# Substitutions in an antibody Fv against ribosomal protein uS17

The target is small ribosomal subunit protein uS17 from Helicobacter acinonychis.

Target sequence: MNTKEPHKRVVQGKVISKFAEKSAVILVERKVVHKKYRKIVKKFKKYTIHDQDNQVKVGDFVSAIECKPLSKTKSFTLKEILVVGV

Starting Fv, numbered sequentially along each chain: VH: QVQLQQSGPRLVRPSQTLSLTCAISGDFIDGDFNTWSWIRQSPSRGLEWLGRTDYNGRWYDDYAVSVKSRITVNPDTSRNQFTLQLNSVTPEDTALYYCAREFRMFFSFGLMAFYWGQGTLVTVSS VL: QSALTQPASVSGSPGQSITISCTGTSSDVGKLKHLSWYQQHPDKAPKVLLYEPLYRISGVSSRFSGSKSGNTASLTISGLQAEDQADYHCSSSDSDDRVVFGGGTKLTVL

Structure prediction before any mutation:
Amino acid sequence: MNTKEPHKRVVQGKVISKFAEKSAVILVERKVVHKKYRKIVKKFKKYTIHDQDNQVKVGDFVSAIECKPLSKTKSFTLKEILVVGV
Amino acid sequence: QVQLQQSGPRLVRPSQTLSLTCAISGDFIDGDFNTWSWIRQSPSRGLEWLGRTDYNGRWYDDYAVSVKSRITVNPDTSRNQFTLQLNSVTPEDTALYYCAREFRMFFSFGLMAFYWGQGTLVTVSS
Amino acid sequence: QSALTQPASVSGSPGQSITISCTGTSSDVGKLKHLSWYQQHPDKAPKVLLYEPLYRISGVSSRFSGSKSGNTASLTISGLQAEDQADYHCSSSDSDDRVVFGGGTKLTVL
Repeated sequence: MNTKEPHKRVVQGKVISKFAEKSAVILVERKVVHKKYRKIVKKFKKYTIHDQDNQVKVGDFVSAIECKPLSKTKSFTLKEILVVGV
Repeated sequence: QVQLQQSGPRLVRPSQTLSLTCAISGDFIDGDFNTWSWIRQSPSRGLEWLGRTDYNGRWYDDYAVSVKSRITVNPDTSRNQFTLQLNSVTPEDTALYYCAREFRMFFSFGLMAFYWGQGTLVTVSS
Repeated sequence: QSALTQPASVSGSPGQSITISCTGTSSDVGKLKHLSWYQQHPDKAPKVLLYEPLYRISGVSSRFSGSKSGNTASLTISGLQAEDQADYHCSSSDSDDRVVFGGGTKLTVL
């Protein structure tokens, strides 16, 4: 029997905004190879994540896992708070 | 929750290759942000970081200078695991070996071993 | 020896505060880049407590705090408890992001 489920994406980043209930925006850093210069550069992307229990605070570093879209812009949900901002 | 489960032999003869396996559950080895490392511990040298591999469109490796000529860390995406190979071992390679998942924090800078395997004590002797 | 120097042992009584030092001895490691502190109980894997002086890992007690000045970092444990008895390791990165650990400190709670 050969079944392989598609794995859900996990992203991690710093919480930069909590302007709405049960939502947070995280800033995610990625490495990208620049084709022209053949070097690794850092790129950033924002993700809106679901925070069911309003656990995260601006400054926290968190992970989020892909889920069924909860809204037009939310397809990730909080997985774990990794580091607490001081 | 991410878990790391180690396996491999406990006794290796001098001059042979030490091979250990770390199986991952709760995440994918080739997921973004996933960095996988090997660390060993002995009474005489304490904790020693041996090397890492991470995926970002392709696999990137870094190895400690002390073992760079003898070490390979190999990812295996089909089995969701990664291995340590340490060639030409001597009794000085006797240690408790851990696999770990490292985190790199936003904008720089955090290379810390956040999730650890259970450890495998490897003895190198005749 | 390690490029990060820690005292071999430290002791304290319950309720006291203790401090464990970690000093970089080379120009490369002495910058204490990516400084981290780990707690290790017997027969268990290390557990990360702190990253840089300003960040605490989620779930770690606020009794654990850190500081860094020059080439020396300190871990302070306030309100010492019996379960704090363990080995403590510092780590940092060299200029190529390779990880270096200190020699470790055994904390005894009297």

None of these binders has been made or assayed; all structures and binding effects are computed predictions.

## VL Tyr55Trp

The first candidate carries VL Tyr55Trp in CDR-L2, and predicted affinity is essentially unchanged. With either ring, the Fv has no reliable placement on the target. The starting Fv remains the template, the best design so far and the basis for the next candidate.

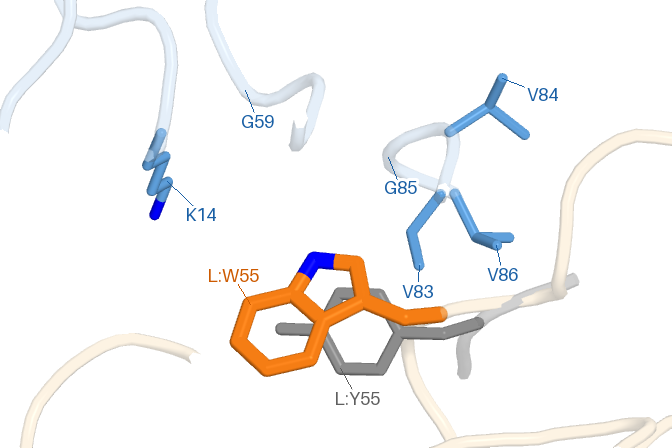
VL Tyr55Trp, with the old side chain gray, the new one orange and target residues, including Val83, Val84 and Val86, blue. Each close-up shows one of several predicted models, with close polar atoms joined by dashes; the text counts only contacts that most of the models share.

## VH Phe28Tyr

VH Phe28Tyr in CDR-H1 is computed to be neutral. Adding a hydroxyl leaves the binding mode unresolved, and the template stays.

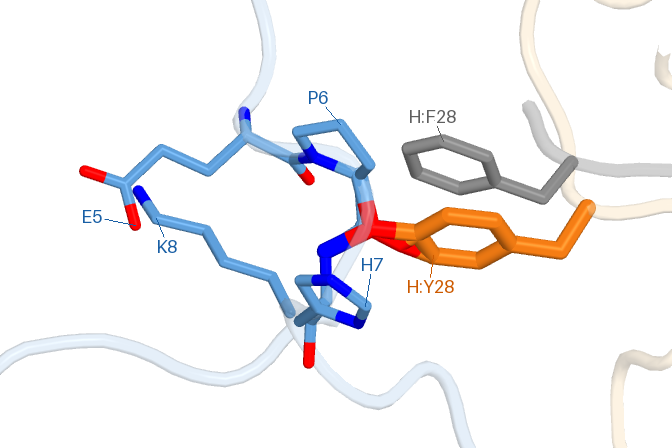
VH Phe28Tyr near target Glu5, Pro6, His7 and Lys8.

## VL Leu54Val

With VL Leu54Val in CDR-L2, predicted binding is about the same. The shorter, branched side chain does not settle the Fv's position and is not kept.

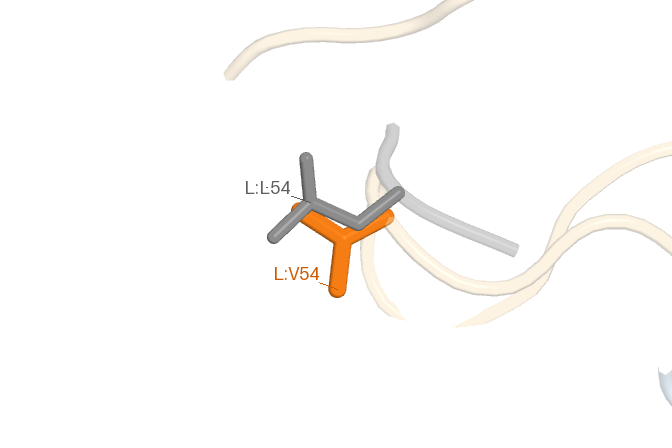
VL Leu54Val, with no target residue close enough to draw.

## VH Phe106Tyr

VH Phe106Tyr in CDR-H3 is predicted to be harmless but no help. With the more polar ring, the complex is still too uncertain for contacts to be assigned.

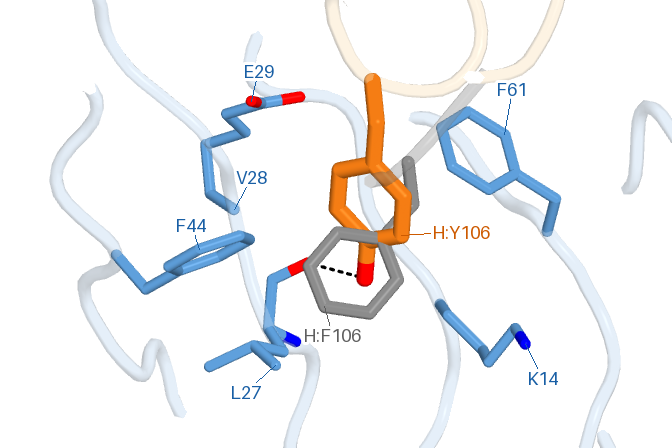
VH Phe106Tyr near target Lys14, Glu29 and Phe61.

## VH Phe28Ser

VH Phe28Ser leaves predicted affinity about level. Trading the ring for a small polar group again yields no dependable orientation.

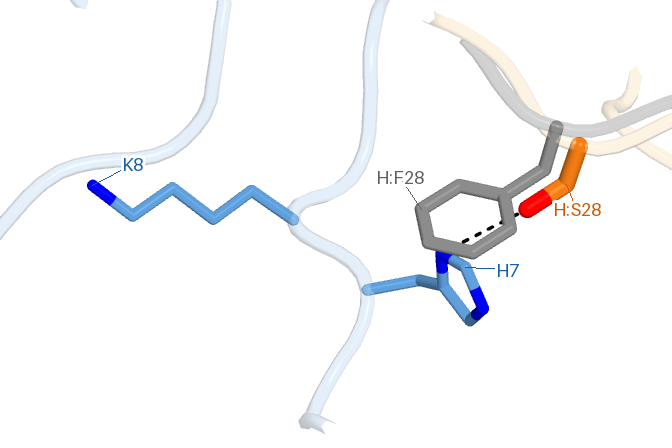
VH Phe28Ser near target His7 and Lys8.

## VH Phe28Met

VH Phe28Met is also computed to be neutral, with the placement still uncertain. Aromatic, small polar and flexible nonpolar replacements all fare alike, suggesting that this position is not what limits the template.

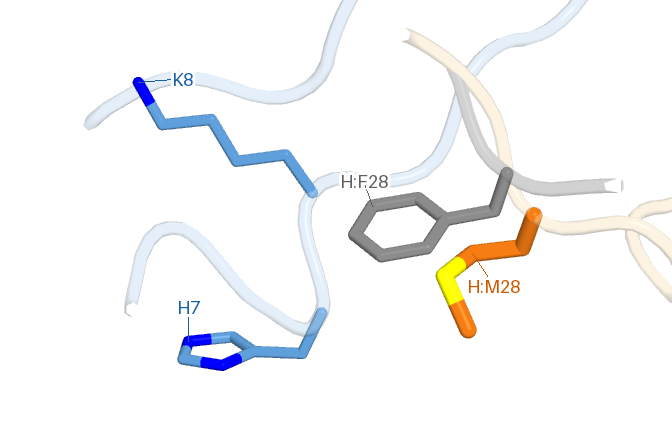
VH Phe28Met near target His7 and Lys8.

## VH Phe33Glu

VH Phe33Glu in CDR-H1 makes little difference to predicted binding and is not kept. Neither version docks convincingly, so the result cannot show whether a formed interface would accept a charge in place of the ring.

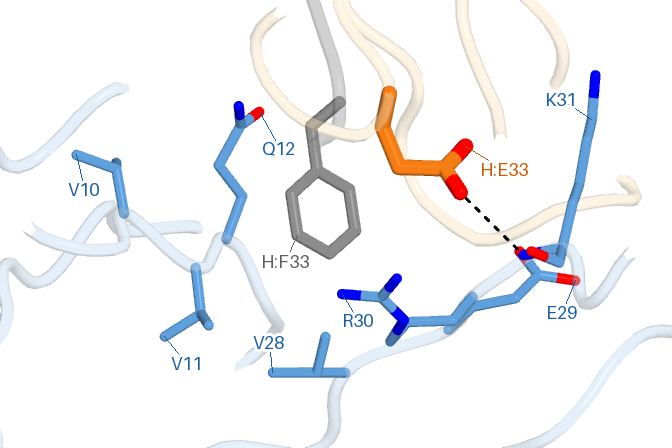
VH Phe33Glu near target Val11, Gln12, Val28 and Arg30.

## VH Asn34Tyr

With VH Asn34Tyr in CDR-H1, predicted affinity increases greatly. The Fv now takes a well-defined position, although the tyrosine only grazes target Val10 and Lys79. Such light contact does not explain the gain; the larger ring may instead help organize the binding loops. This candidate becomes the template.

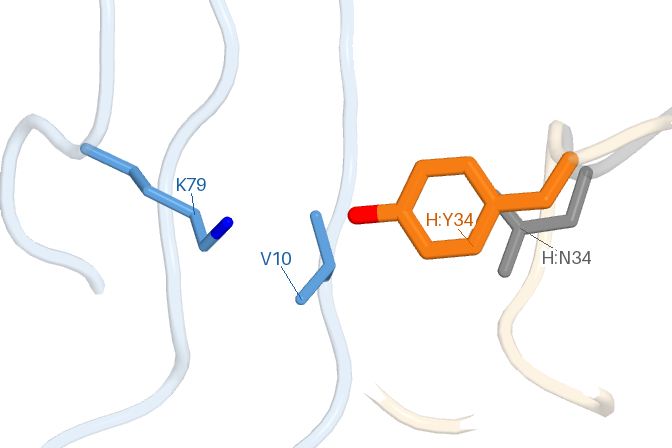
VH Asn34Tyr near target Val10 and Lys79.

## VH Met112Phe

VH Met112Phe in CDR-H3 is computed to be highly unfavorable. The methionine has no persistent contact with the target, yet replacing it makes the whole placement uncertain again. A rigid ring may fit poorly where the flexible chain supports the loop, and the template keeps methionine.

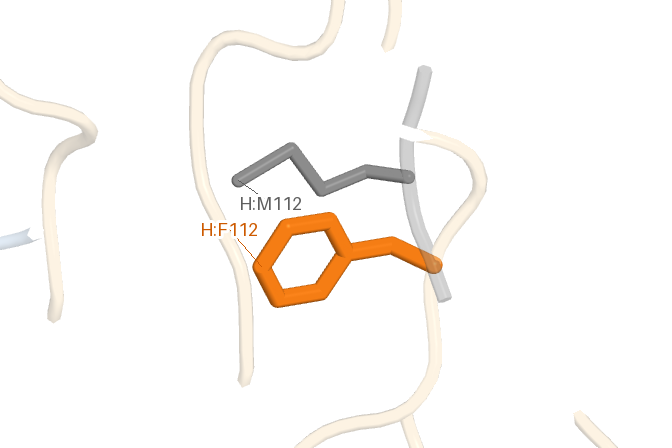
VH Met112Phe, with no target residue close enough to draw.

## VL Leu54Gly

VL Leu54Gly makes predicted binding stronger. Leucine only brushes target Val86, whereas glycine forms a backbone-to-backbone hydrogen bond with it. Nearby, VL Arg56 comes to rest against target Val84 and Val86, while VL Tyr55 loses target Val86 and VH Phe103 loses target Phe61.

Glycine's small size and freedom of rotation plausibly let the loop meet the target's main chain. Valine offers neither, though it was tried before the Fv had a defined position. The glycine joins VH Tyr34 in the template.

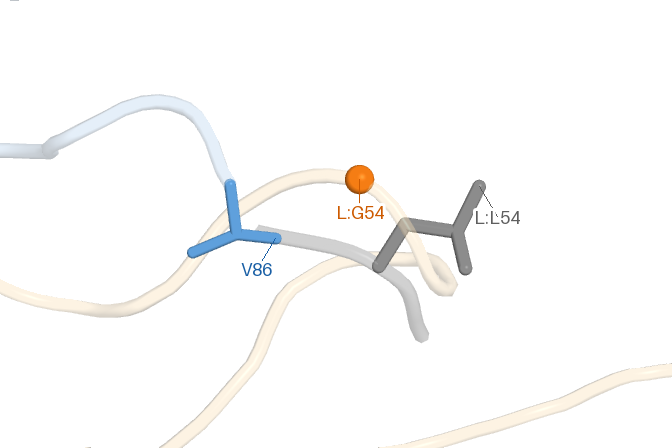
VL Leu54Gly near target Val86.

## VH Phe107Leu

VH Phe107Leu in CDR-H3 is predicted to be harmless, without a gain. Both residues hydrogen-bond through their backbone to target Glu29 and lie against Glu29 and Lys31. Leucine exchanges contact with target Arg30 for Ile40 and Lys42. An aromatic ring seems unnecessary here, but the template is unchanged.

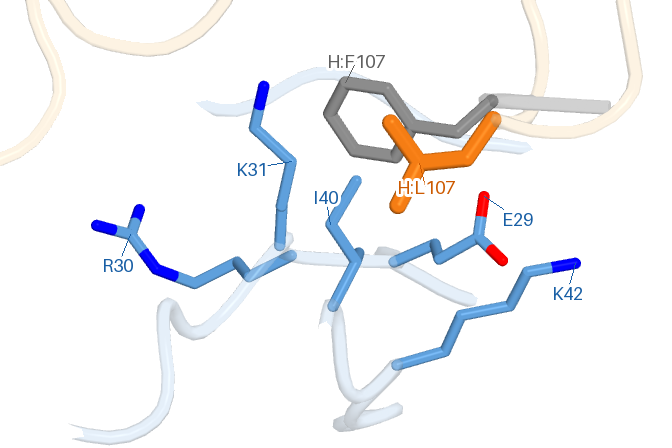
VH Phe107Leu near target Glu29, Arg30, Lys31, Ile40 and Lys42.

## VH Asp32Glu

With VH Asp32Glu in CDR-H1, predicted affinity decreases. Aspartate forms a salt bridge with target Arg30. The longer glutamate keeps it, leans against that arginine and also pairs with target Arg9, while VL Tyr55 gains contact with target Gly85. These additions do not explain the decline, though ordering a more flexible side chain may carry a cost. Aspartate stays.

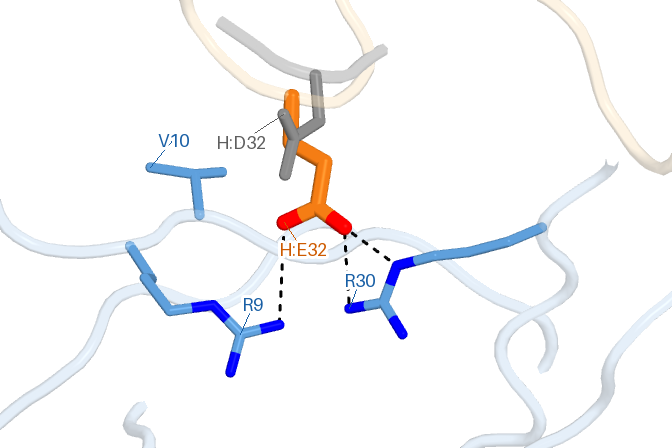
VH Asp32Glu near target Arg9, Val10 and Arg30.

## VH Asn56Arg and VH Phe114Tyr

Together, VH Asn56Arg in CDR-H2 and VH Phe114Tyr in CDR-H3 are predicted to be harmful. The asparagine hydrogen-bonds to the backbone of target Lys31, whereas arginine lies against that lysine, bringing like charges together. The tyrosine retains phenylalanine's contact with target Leu82 and adds a hydrogen bond to its backbone, but loses Val83.

Elsewhere, VH Arg104 loses its backbone hydrogen bond to target Gln12, while VH Phe103 reaches target Phe61 and VH Phe106 reaches target Leu27. Repulsion is a plausible cause of the decline, but neither substitution is examined alone. Both are dropped.

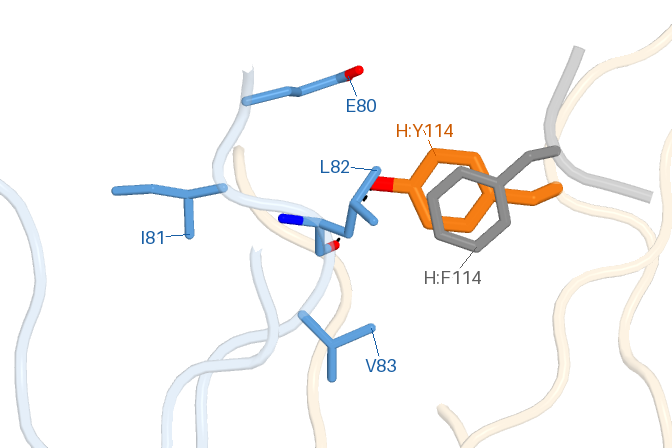
VH Phe114Tyr near target Glu80, Ile81, Leu82 and Val83.

## VL Ser93Thr

With VL Ser93Thr in CDR-L3, predicted binding is much weaker. Neither residue consistently touches the target, yet VH Phe103 parts from target Val83 and VL Arg56 loses its packing against target Val84. The extra methyl group may disturb neighboring loops from within the Fv. Serine is retained.

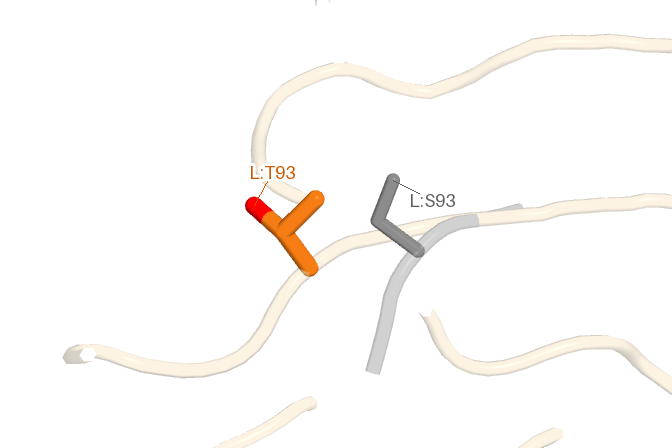
VL Ser93Thr, with no target residue close enough to draw.

## VH Tyr115Arg

VH Tyr115Arg in CDR-H3 has no clear effect on predicted affinity. A hydrogen bond to target Glu80 becomes a salt bridge. Charged groups are costly to remove from water, which may be why the ion pair offers no advantage. The template keeps tyrosine.

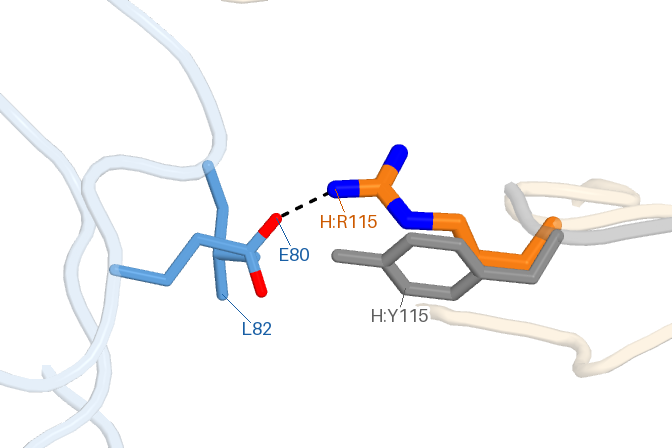
VH Tyr115Arg near target Glu80 and Leu82.

## VH Phe103Trp and VL Arg56Met

Combining VH Phe103Trp in CDR-H3 with VL Arg56Met in CDR-L2 is computed to be neutral. Tryptophan preserves contact with target Gln12, Leu82 and Val83, reaches Phe61 and hydrogen-bonds to Gln12. Methionine keeps the main-chain hydrogen bond with target Val84 but gives up arginine's packing against Val84 and Val86. A gain and a loss may cancel, or both may matter little. Neither substitution is carried forward.

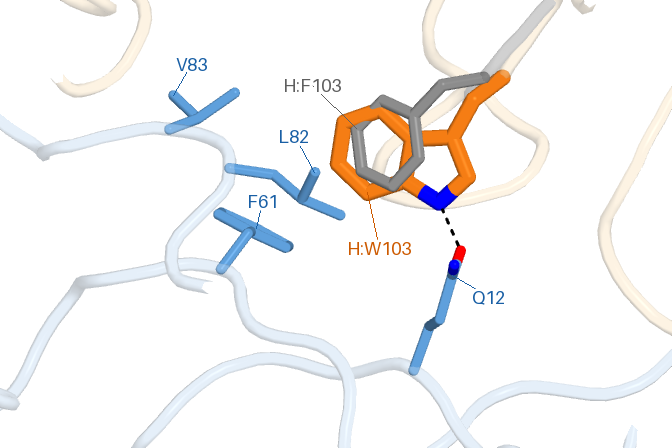
VH Phe103Trp near target Gln12, Phe61, Leu82 and Val83.

## VL Pro53Val

With VL Pro53Val in CDR-L2, predicted affinity decreases sharply. Proline only skims target Val86, and valine makes no lasting contact, but the Fv shifts on the target. VL Gly54 loses its hydrogen bond with target Val86, VL Tyr55 leaves target Val83, and VH Phe114 leaves target Leu82, although VH Phe103 gains target Phe61. Proline's constrained backbone probably holds the loop in shape, and it stays in the template.

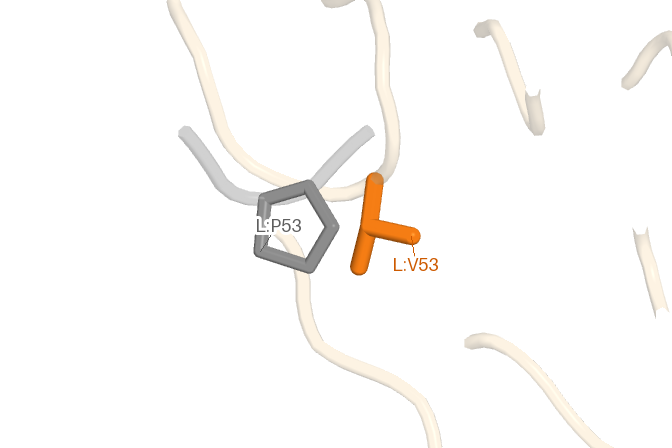
VL Pro53Val, with the old binder laid onto the new pose and no target residue close enough to draw.

## VH Phe103Leu and VH Ser108Asp

The CDR-H3 pair VH Phe103Leu and VH Ser108Asp is computed to be favorable. Leucine keeps contact with target Leu82 but gives up Gln12 and Val83, and VL Ile57 now meets that valine. Where serine scarcely reaches target Lys42, aspartate forms a salt bridge. The charge pairing could account for the gain, but so could a better fit around the smaller leucine, since neither is tried separately. Both enter the template.

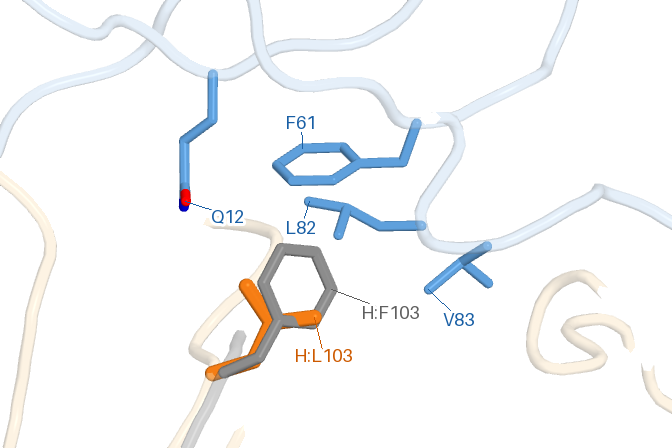
VH Phe103Leu near target Gln12, Phe61, Leu82 and Val83.

## The resulting Fv

The best design carries VH Asn34Tyr, VH Phe103Leu, VH Ser108Asp and VL Leu54Gly. Its predicted binding is far stronger than that of the starting Fv, and its interface is modelled with confidence.

Final sequence: VH: QVQLQQSGPRLVRPSQTLSLTCAISGDFIDGDFYTWSWIRQSPSRGLEWLGRTDYNGRWYDDYAVSVKSRITVNPDTSRNQFTLQLNSVTPEDTALYYCARELRMFFDFGLMAFYWGQGTLVTVSS VL: QSALTQPASVSGSPGQSITISCTGTSSDVGKLKHLSWYQQHPDKAPKVLLYEPGYRISGVSSRFSGSKSGNTASLTISGLQAEDQADYHCSSSDSDDRVVFGGGTKLTVL

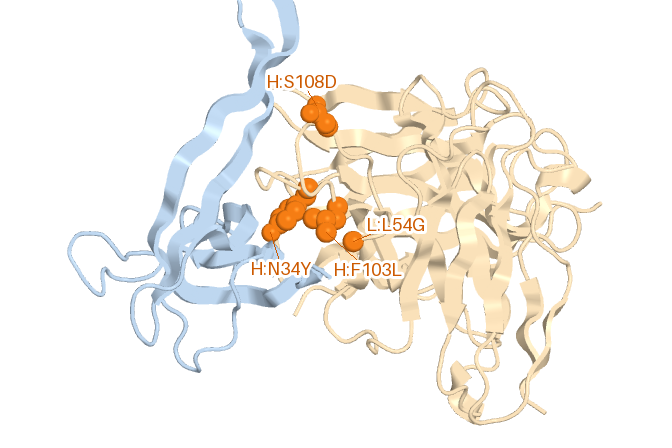
The final complex, with the target pale blue, the binder pale orange and side chains that differ from the start as orange spheres.

## What the predictions favor against uS17

The predictions favor main-chain pairing and nonpolar packing along the target's C-terminal stretch. In CDR-L2, VL Gly54, Arg56 and Ser58 form backbone hydrogen bonds with target Val86, Val84 and Leu82, respectively. VH Leu103 and Phe114 cover target Leu82, while VH Met105, VL Tyr55 and VL Ile57 cover target Val83.

On the other strands, large hydrophobic side chains supply the modelled packing. VH Phe33 lies across target Val11, Gln12, Val28 and Arg30, and VH Phe106 across target Lys14, Glu29 and Phe61. VH position 107 accepts phenylalanine or leucine. Acidic residues complement the basic surface, with VH Asp27, Asp32 and Asp108 pairing with target Lys79, Arg30 and Lys42, respectively. Target Glu80 accepts either tyrosine or arginine at VH position 115.

The largest predicted effects come from residues with little or no direct contact, probably through loop shape. The predictions favor tyrosine at VH position 34 and keeping VH Met112, VL Pro53 and VL Ser93. They disfavor the bulkier or branched replacements tried at those last three sites, glutamate at VH position 32, and the pair that combines VH Tyr114 with an arginine beside target Lys31. Added contacts alone are no assurance of stronger predicted binding.